User: The target is a methyltransferase domain protein from Planctomycetaceae: MNSPSEASTAGQAVYSKRILSIYDLWVLGISNSLIWKCRTRHILSWMNQSLTANHLDVGVGTGYYLEHCTFPDLNVRLGLLDLNSNSLAAATSRAGRYKPESYQADILQPLPDQPKRFDSVSLNYLLHCLPGDLTTKSILFDHLNQWLNPGAIISGSTILAEGIPRSLPARKLMNFYNEKKIFTNAADSRDELQSRLQSRYTDVELKVTGCVALFRARYTPSTTN

The starting minibinder is: SEEESERRFVEMFFKFLRELLAAIRREKEKNGGKITIGKILYLILVYGDMYLMTFMFELPQQN

Here is the predicted structure of the unmutated complex.
């Protein structure tokens, strides 16, 4: 547990602006376009269509999407959830203008109570990094739903593998990343993702561009007394 | 810790460069001492992605 003093002293971003710029250019710019065949601007556009002024980002990475997305209001409540403290520090810095709430947690485990729920959530490039197949790792949606208001929008993007044509560079990278457990997506398919979403949400939209599934859905729980 | 990350980033860049050069040499050996510019660019793309993702994935967590 970090004290406020330790967070101030040791919580500065681990990555320099130079390192993040190189990563953004190569991985998010070049590789997304040429290897995964889905430009980062398309993922941003999908995200922008699904944002509200009360938003949670799960699997924040380096904070790139949060830095470049367009919220529908100047006053936004932004929450960040990630297991990786380096990622949370980077994303907090890049999205600092929103003074985000930071939650270090494993979405595959039950989450603590959230008295102030969210109206939208994004999961960009998260599912392919979570252990298990889509049936198993979809428990994250059950945990996440406890933090969502009725009518909330769920959106995201993930790299698929099963049933997806892949170029030689995509096959080489995907195999390497699965061996290293950087990816755990070997069984991830479009149909399974659609089924896991349809079992939990309404208004499910799913598009595949290159190796990437873009999805959106709406959380509509049954009304109770 | 930013200084440590920059130093580690530079160290991993030189590791990446050595492995890339070795991959280029292996490809040339397979093809009679020849390699196309397109194959070099392909290897650069793949190995660059591998090292950047590995660097970001394997960094120790900040306390």
């Amino acid at each position: 547990m970090n004290s406020p003093s330790e967070a101030s002293t040791a919580g500065q971003a681990v990555y320099s602006k130079r390192i993040l710029s190189i990563y953004d250019l190569w991985v998010l710019g070049i590789s997304n376009s040429l290897i995964w065949k889905c430009r980062t601007r398309h993922i941003l556009s999908w995200m922008n269509q699904s944002l509200t002024a009360n938003h949670l980002d799960v699997g924040v990475g380096t904070g790139y999407y949060l830095e470049h997305c367009t919220f529908p209001d100047l006053n936004v409540r932004l929450g960040l959830l990630d297991l990786n403290s380096n990622s949370l520090a980077a994303a907090t810095s890049r999205a600092g203008r929103y003074k985000p709430e930071s939650y270090q947690a494993d979405i595959l485990q039950p989450l603590p109570d959230q008295p102030k729920r969210f109206d939208s959530v994004s999961l960009n490039y998260l599912l392919h990094c979570l252990p298990g197949d889509l049936t198993t790792k979809s428990i994250l949606f059950d945990h996440l739903n406890q933090w969502l208001n009725p009518g909330a929008i769920i959106s995201g993007s993930t790299i698929l593998a099963e049933g997806i044509p892949r170029s030689l560079p995509a096959r080489k990278l995907m195999n390497f990343y699965n061996e290293k457990k950087i990816f755990t997506n070997a069984a991830d398919s479009r149909d399974e993702l659609q089924s896991r979403l349809q079992s939990r949400y309404t208004d499910v939209e799913l598009k595949v561009t290159g190796c990437v599934a873009l999805f959106r859905a709406r959380y509509t729980p049954s009304t109770t007394n | 810790s930013e200084e440590e990350s920059e130093r580690r980033f530079v160290e991993m860049f030189f590791k990446f460069l050595r492995e890339l050069l070795a991959a280029i040499r292996r490809e040339k050996e397979k093809n009679g001492g020849k390699i196309t510019i397109g194959k070099i660019l392909y290897l650069i793309l793949v190995y660059g992605d591998m090292y950047l993702m590995t660097f970001m994935f394997e960094l120790p967590q900040q306390n």

All structures and binding changes here come from computer prediction, not from the lab.

True or false: a binder mutant with F9L and L45F would outperform the starting design, our first template.

Expert: False, it is predicted to underperform by far. In the template, the binder's F9 rests on the target's I19 and I22, while its L45 lies against I30, L34 and I35 and hydrogen-bonds to W26 through its backbone. The mutant cannot be placed on the target with confidence, so there are no new contacts to compare, and neither substitution can be singled out.

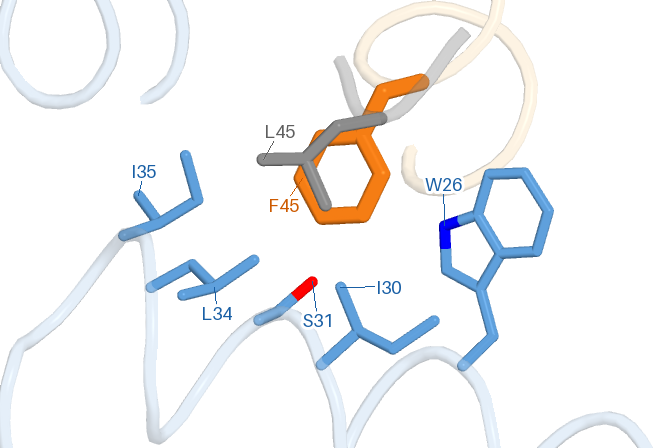
L45F near the target's W26, I30, L34 and I35, with the old side chain gray, the new one orange and target residues blue. Only one of the repeated predictions is pictured each time, with dashes for its possible hydrogen bonds; only those that persist from model to model count as bonds in the text.

User: With S5N and G48P, is binding tightened or loosened?

Expert: Greatly loosened, by the look of the prediction. The binder's S5 hydrogen-bonds to the backbone of the target's V14, and its G48 only grazes the target's W26. Again no reliable binding arrangement emerges. Proline may disrupt the second helix, which carries most of the interface, but its effect is not separated from that of S5N.

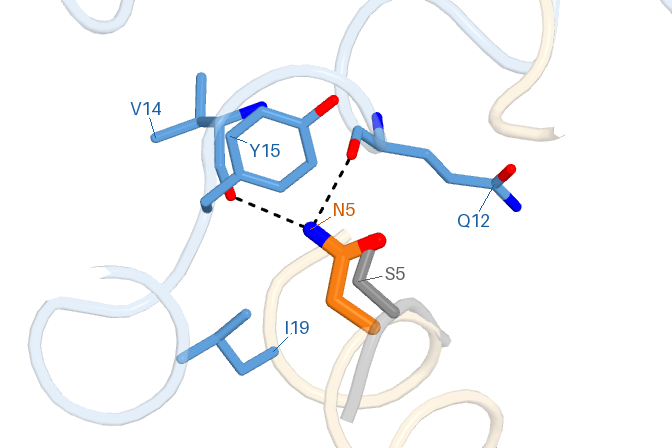
S5N with the target's Q12, V14, Y15 and I19.

User: How do V46F and M53F rate as a modification?

Expert: Very harmful, as modelled. In the binder's second helix, position 46 trades the target's P169 for L173 and F176, while position 53 leaves Y23, V27 and Y177 for I182. The binder shifts, and its D49 loses its hydrogen bonding to the target's Y177, though it bonds to W26 instead. One or both rings may be too bulky for the original fit.

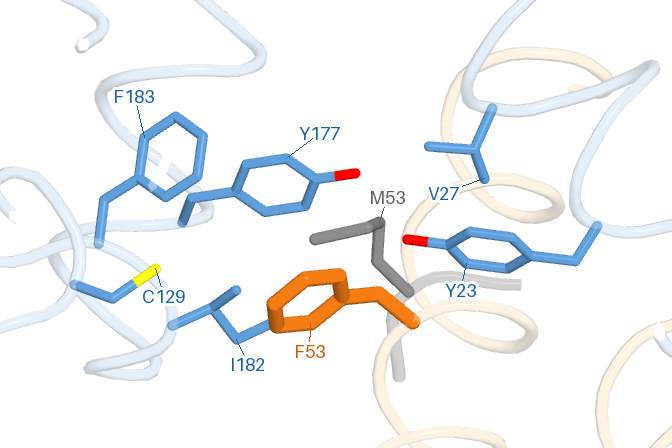
M53F with the target's Y23, V27, Y177 and I182.

User: True or false: the mutant with F9Y and Q62M would beat the template.

Expert: False, it is expected to bind less well. The binder's Y9 keeps the target's I19 but exchanges I22 for Y15. In the binder's tail, M62 reaches the target's L83 and L130, where Q62 made little contact. The binder moves, however, and its E6 loses the hydrogen bond to the target's S16 and the salt bridge to R18. That loosening of the first helix may outweigh the new packing.

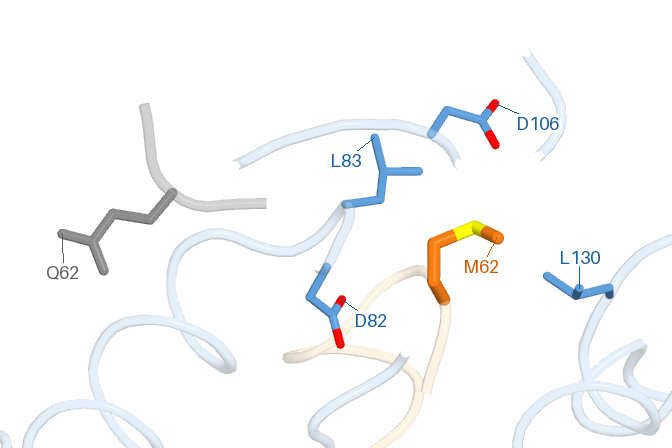
Q62M near the target's L83 and L130, with the old binder laid onto the new pose.

User: Does L45W alone tighten or loosen binding?

Expert: It loosens it, going by the prediction. The binder's W45 packs against the target's W26, I30, S31 and I35, but gives up L34. The binder shifts, so that its D49 and M50 come off the target's L173 and its K39 sits near the target's K172, another positive charge. The large ring seems to fit only at its neighbours' expense.

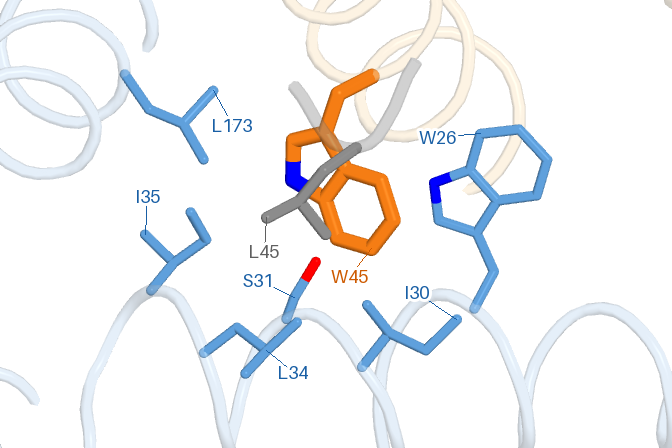
L45W with the target's W26, I30, S31, L34 and I35.

User: Rate Y42F together with P60R.

Expert: Highly beneficial, the prediction suggests, and this mutant becomes the template. Without its hydroxyl, the binder's residue 42 lies against the target's nonpolar L168 as well as P169. At the end of the same helix, P60 offered only a backbone hydrogen bond to the target's N86. R60 instead forms a salt bridge with D82, hydrogen-bonds to S87, and packs against N84 while bonding to it through the backbone. A long, positive side chain suits this polar, acidic spot, though the two substitutions share the credit.

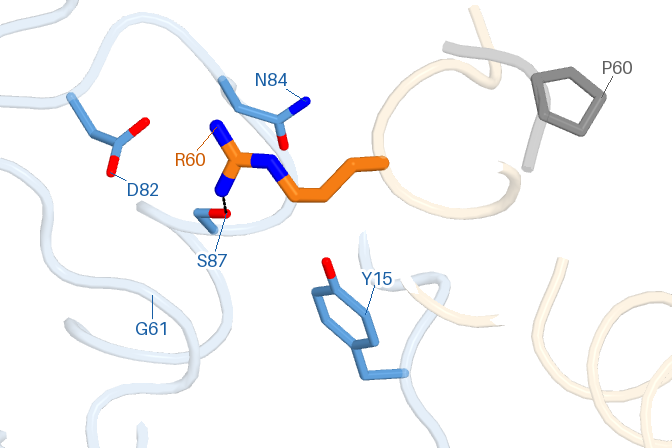
P60R with the target's D82, N84 and S87, with the old binder laid onto the new pose.

User: True or false: adding L45M and Q62N would improve on this new template.

Expert: False, weaker binding is predicted. The binder's L45 now touches the target's L34 and I35. M45 keeps both and adds I30 and a backbone hydrogen bond to W26. The binder's Q62 only brushed the target's N86, and N62 makes no lasting contact. These changes do not readily explain the decline.

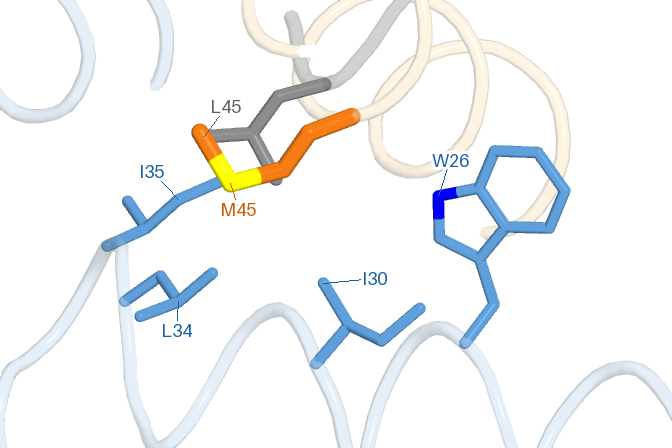
L45M with the target's W26, I30, L34 and I35.

User: With M50L, is the binder's hold tighter or looser?

Expert: Looser, in the model. Like M50, the binder's L50 packs against the target's F176 and bonds to Y177 through its backbone, and it adds L173. Branched leucine may sit less comfortably here than flexible methionine, but the contacts themselves show no cause.

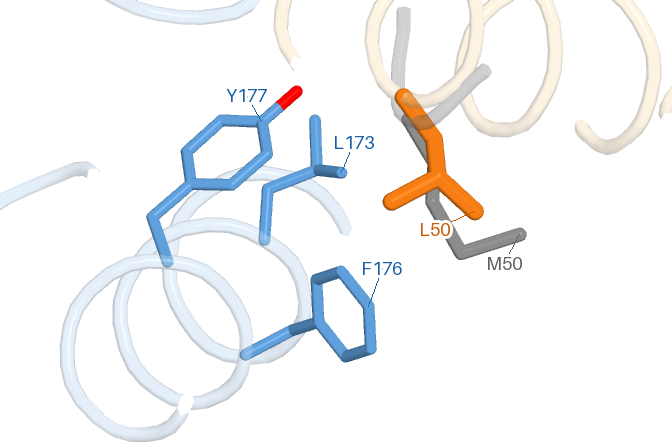
M50L with the target's L173, F176 and Y177.

User: How would you rate V46A?

Expert: Most likely very harmful to predicted binding. The binder's V46 covers the target's P169 and L173, whereas A46 reaches only L173. Nearby binder residues pick up contacts, but alanine probably leaves this hydrophobic patch underfilled.

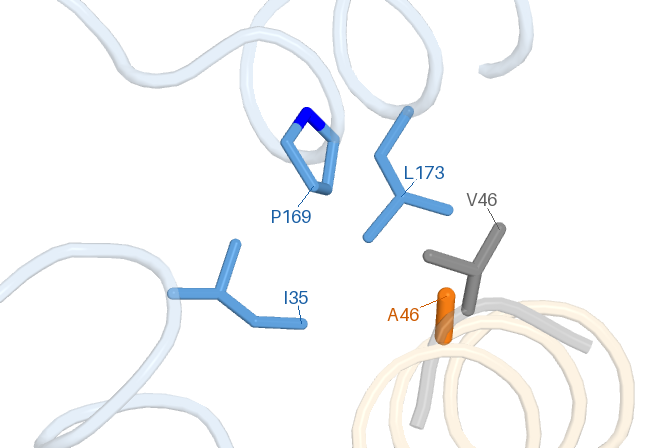
V46A with the target's I35, P169 and L173.

User: True or false: the L45H mutant would outperform the template.

Expert: False, it is computed to fall short. The binder's H45 hydrogen-bonds to the target's W26 and S31 and packs against I30, S31 and I35. It loses L34, and the binder's D49 comes off I35. The new bonds may not repay the cost of burying a polar ring among largely nonpolar residues.

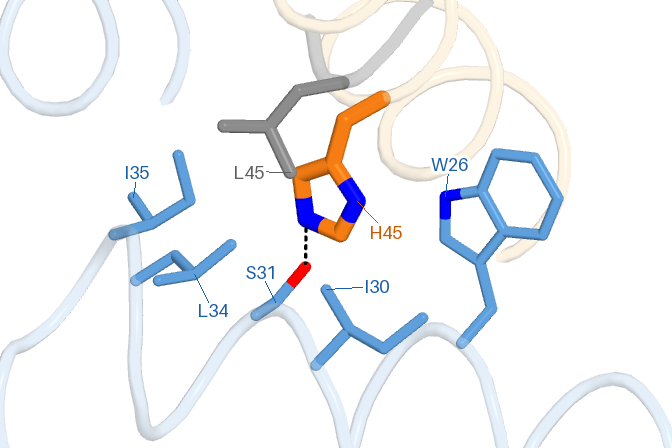
L45H with the target's W26, I30, S31, L34 and I35.

User: On the template carrying F42 and R60, does L45W tighten or loosen binding?

Expert: It is predicted to loosen it here too. The binder's W45 touches the target's I30 and L34 but not I35, and its F57 loses the target's K181. Leucine's compact, nonpolar shape may simply fit this site better than the larger, longer or more polar alternatives.

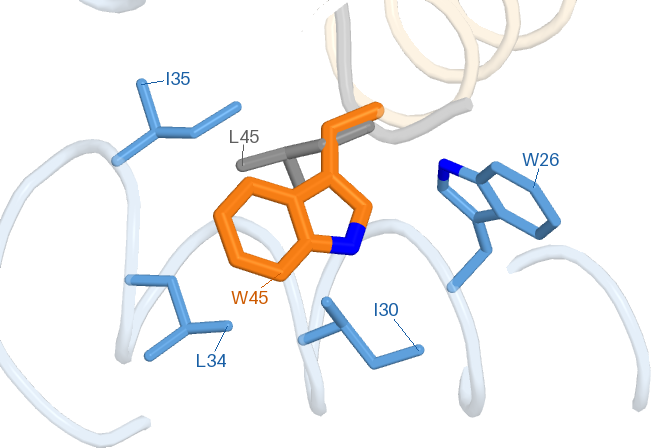
L45W with the target's W26, I30, L34 and I35.

User: Rate F9M as a modification.

Expert: Harmful, according to the prediction. The binder's F9 spans the target's I19 and I22, but M9 holds only I19. Along the same helix, the binder's S5 and E6 lose their hydrogen bonds to the target's V14 and S16. The phenyl ring plausibly seats this helix, which would also fit the declines in the mutants containing F9L and F9Y.

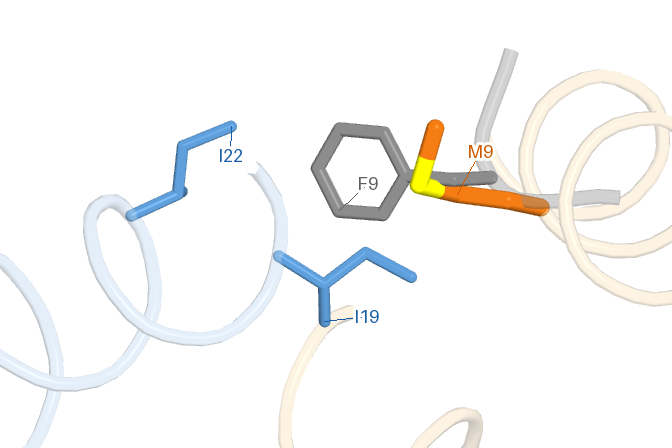
F9M with the target's I19 and I22.

User: True or false: L52K would bind the target better than the template does.

Expert: False, it is expected to be far weaker. The binder's L52 lies on the target's W26 and V27. K52 keeps those, adds Y23 and hydrogen-bonds to S31, but it brings a charge into a hydrophobic area with no acidic partner among its contacts. That is probably costly, and the binder's S5 and E6 also lose their hydrogen bonds to the target's V14 and S16.

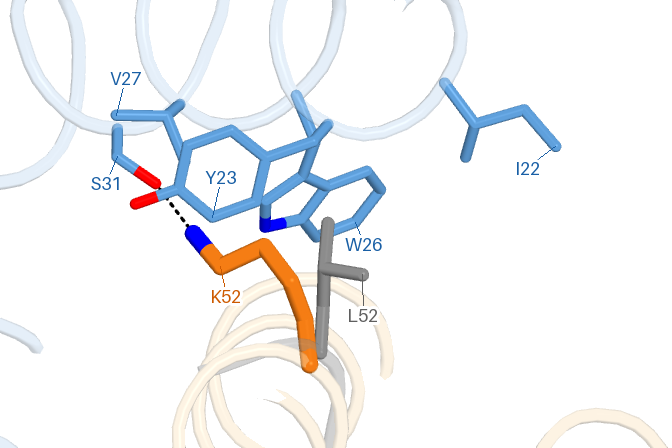
L52K with the target's Y23, W26, V27 and S31.

User: With T54I, is binding tightened or loosened?

Expert: Seemingly neither, as computed, so the template stays. The binder's T54 only skims the target's F176 and I182. I54 settles against F176, while the binder's F57 loses the target's K181. Extra hydrophobic bulk at this edge appears tolerated but unrewarded.

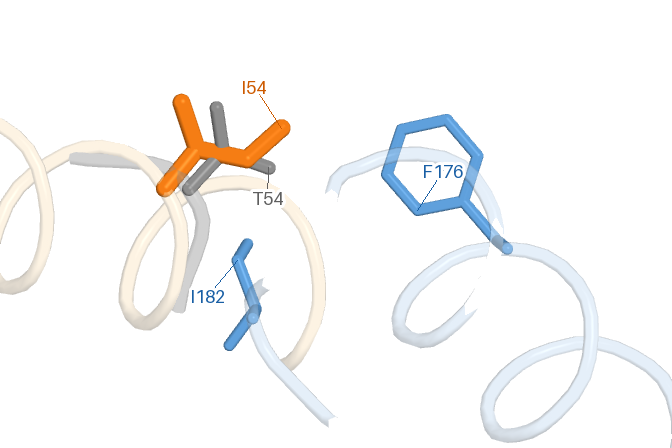
T54I with the target's F176 and I182.

User: How does V46L rate?

Expert: Beneficial, by the prediction, and it is carried into the template. The binder's V46 touched the target's P169 and L173, whereas L46 lies against K172 and L173. The binder's M50 gains L173 too, though it loses its backbone bond to Y177. Leucine favors helices and reaches further than valine, so it may fill space that alanine leaves open, without the bulk of phenylalanine.

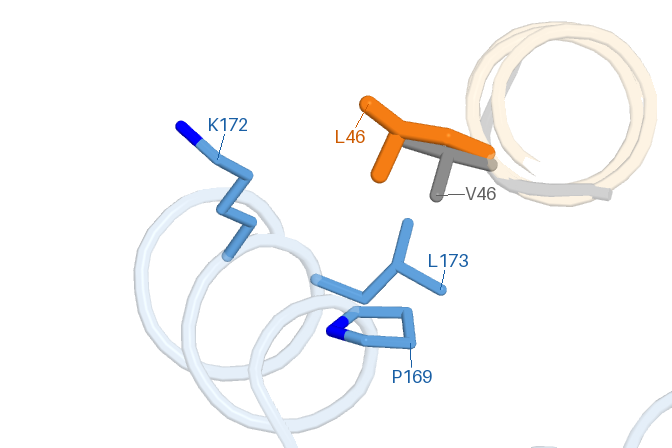
V46L with the target's P169, K172 and L173.

User: True or false: adding E2D and M50F would outperform that template.

Expert: False, the model puts it far behind. The binder's shorter D2 keeps the backbone hydrogen bond with the target's A13 but no longer packs against A13 or S16. Its F50 keeps the target's F176 and gains a backbone bond to Y177, but loses L173. The binder's D49 also loses its hydrogen bond to the target's W26. Either substitution could be responsible, although M50L likewise suggests a preference for methionine.

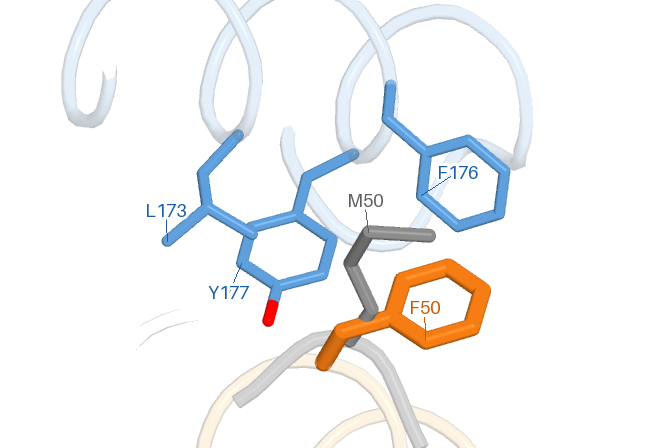
M50F with the target's L173, F176 and Y177.

User: Does I44A tighten or loosen binding?

Expert: Apparently neither, in the prediction, and the template is kept. The binder's I44 and A44 both make only glancing contact with the target's W26. Some neighbouring contacts rearrange, but this side chain seems to contribute little.

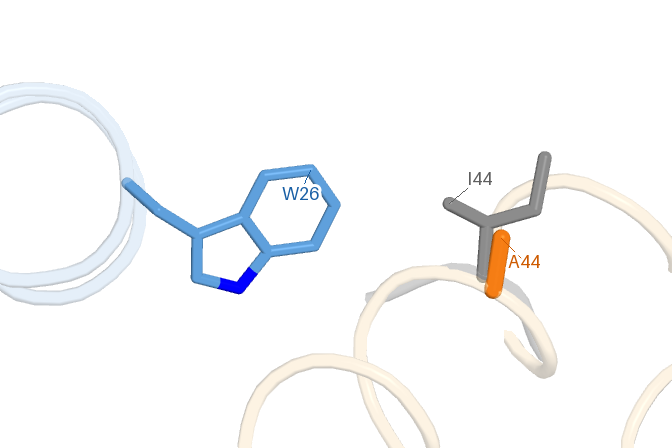
I44A with the target's W26.

User: Which design is best overall, and what does this target want from a binder?

Expert: The best carries Y42F, V46L and P60R. Its interface is modelled with confidence, and it is predicted to bind far better than the starting design. Its sequence is: SEEESERRFVEMFFKFLRELLAAIRREKEKNGGKITIGKILFLILLYGDMYLMTFMFELRQQN

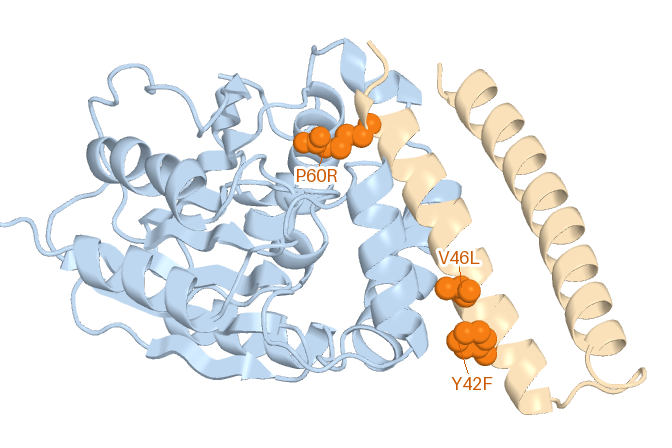
The final complex, with the target pale blue, the binder pale orange and the side chains that differ from the start as orange spheres.

The predictions favor a mostly hydrophobic second helix with closely matched side chains. That means leucine at binder position 45 against the target's I35, leucine at 46 against K172 and L173, methionine at 50 against L173 and F176, and leucine at 52 against W26 and V27. They also favor F42, on the target's L168 and P169, together with R60, which pairs with the target's D82. The binder's D49 hydrogen-bonds to the target's W26, S31 and Y177, and its M56 and F57 extend the packing, though none of these is varied.

On the binder's first helix, they favor F9 across the target's I19 and I22, with S5 and E6 keeping their polar links to V14, S16 and R18. Binder positions 44 and 54 appear more forgiving.

The predictions argue against a positive charge at binder position 52, shrinking 46, and replacing F9, L45 or M50 with the residues tried. Proline at 48 and phenylalanines at 46 and 53 are suspect, though seen only in double mutants. Added contacts alone are a poor guide, since several mutants gain them and are still predicted to bind less well.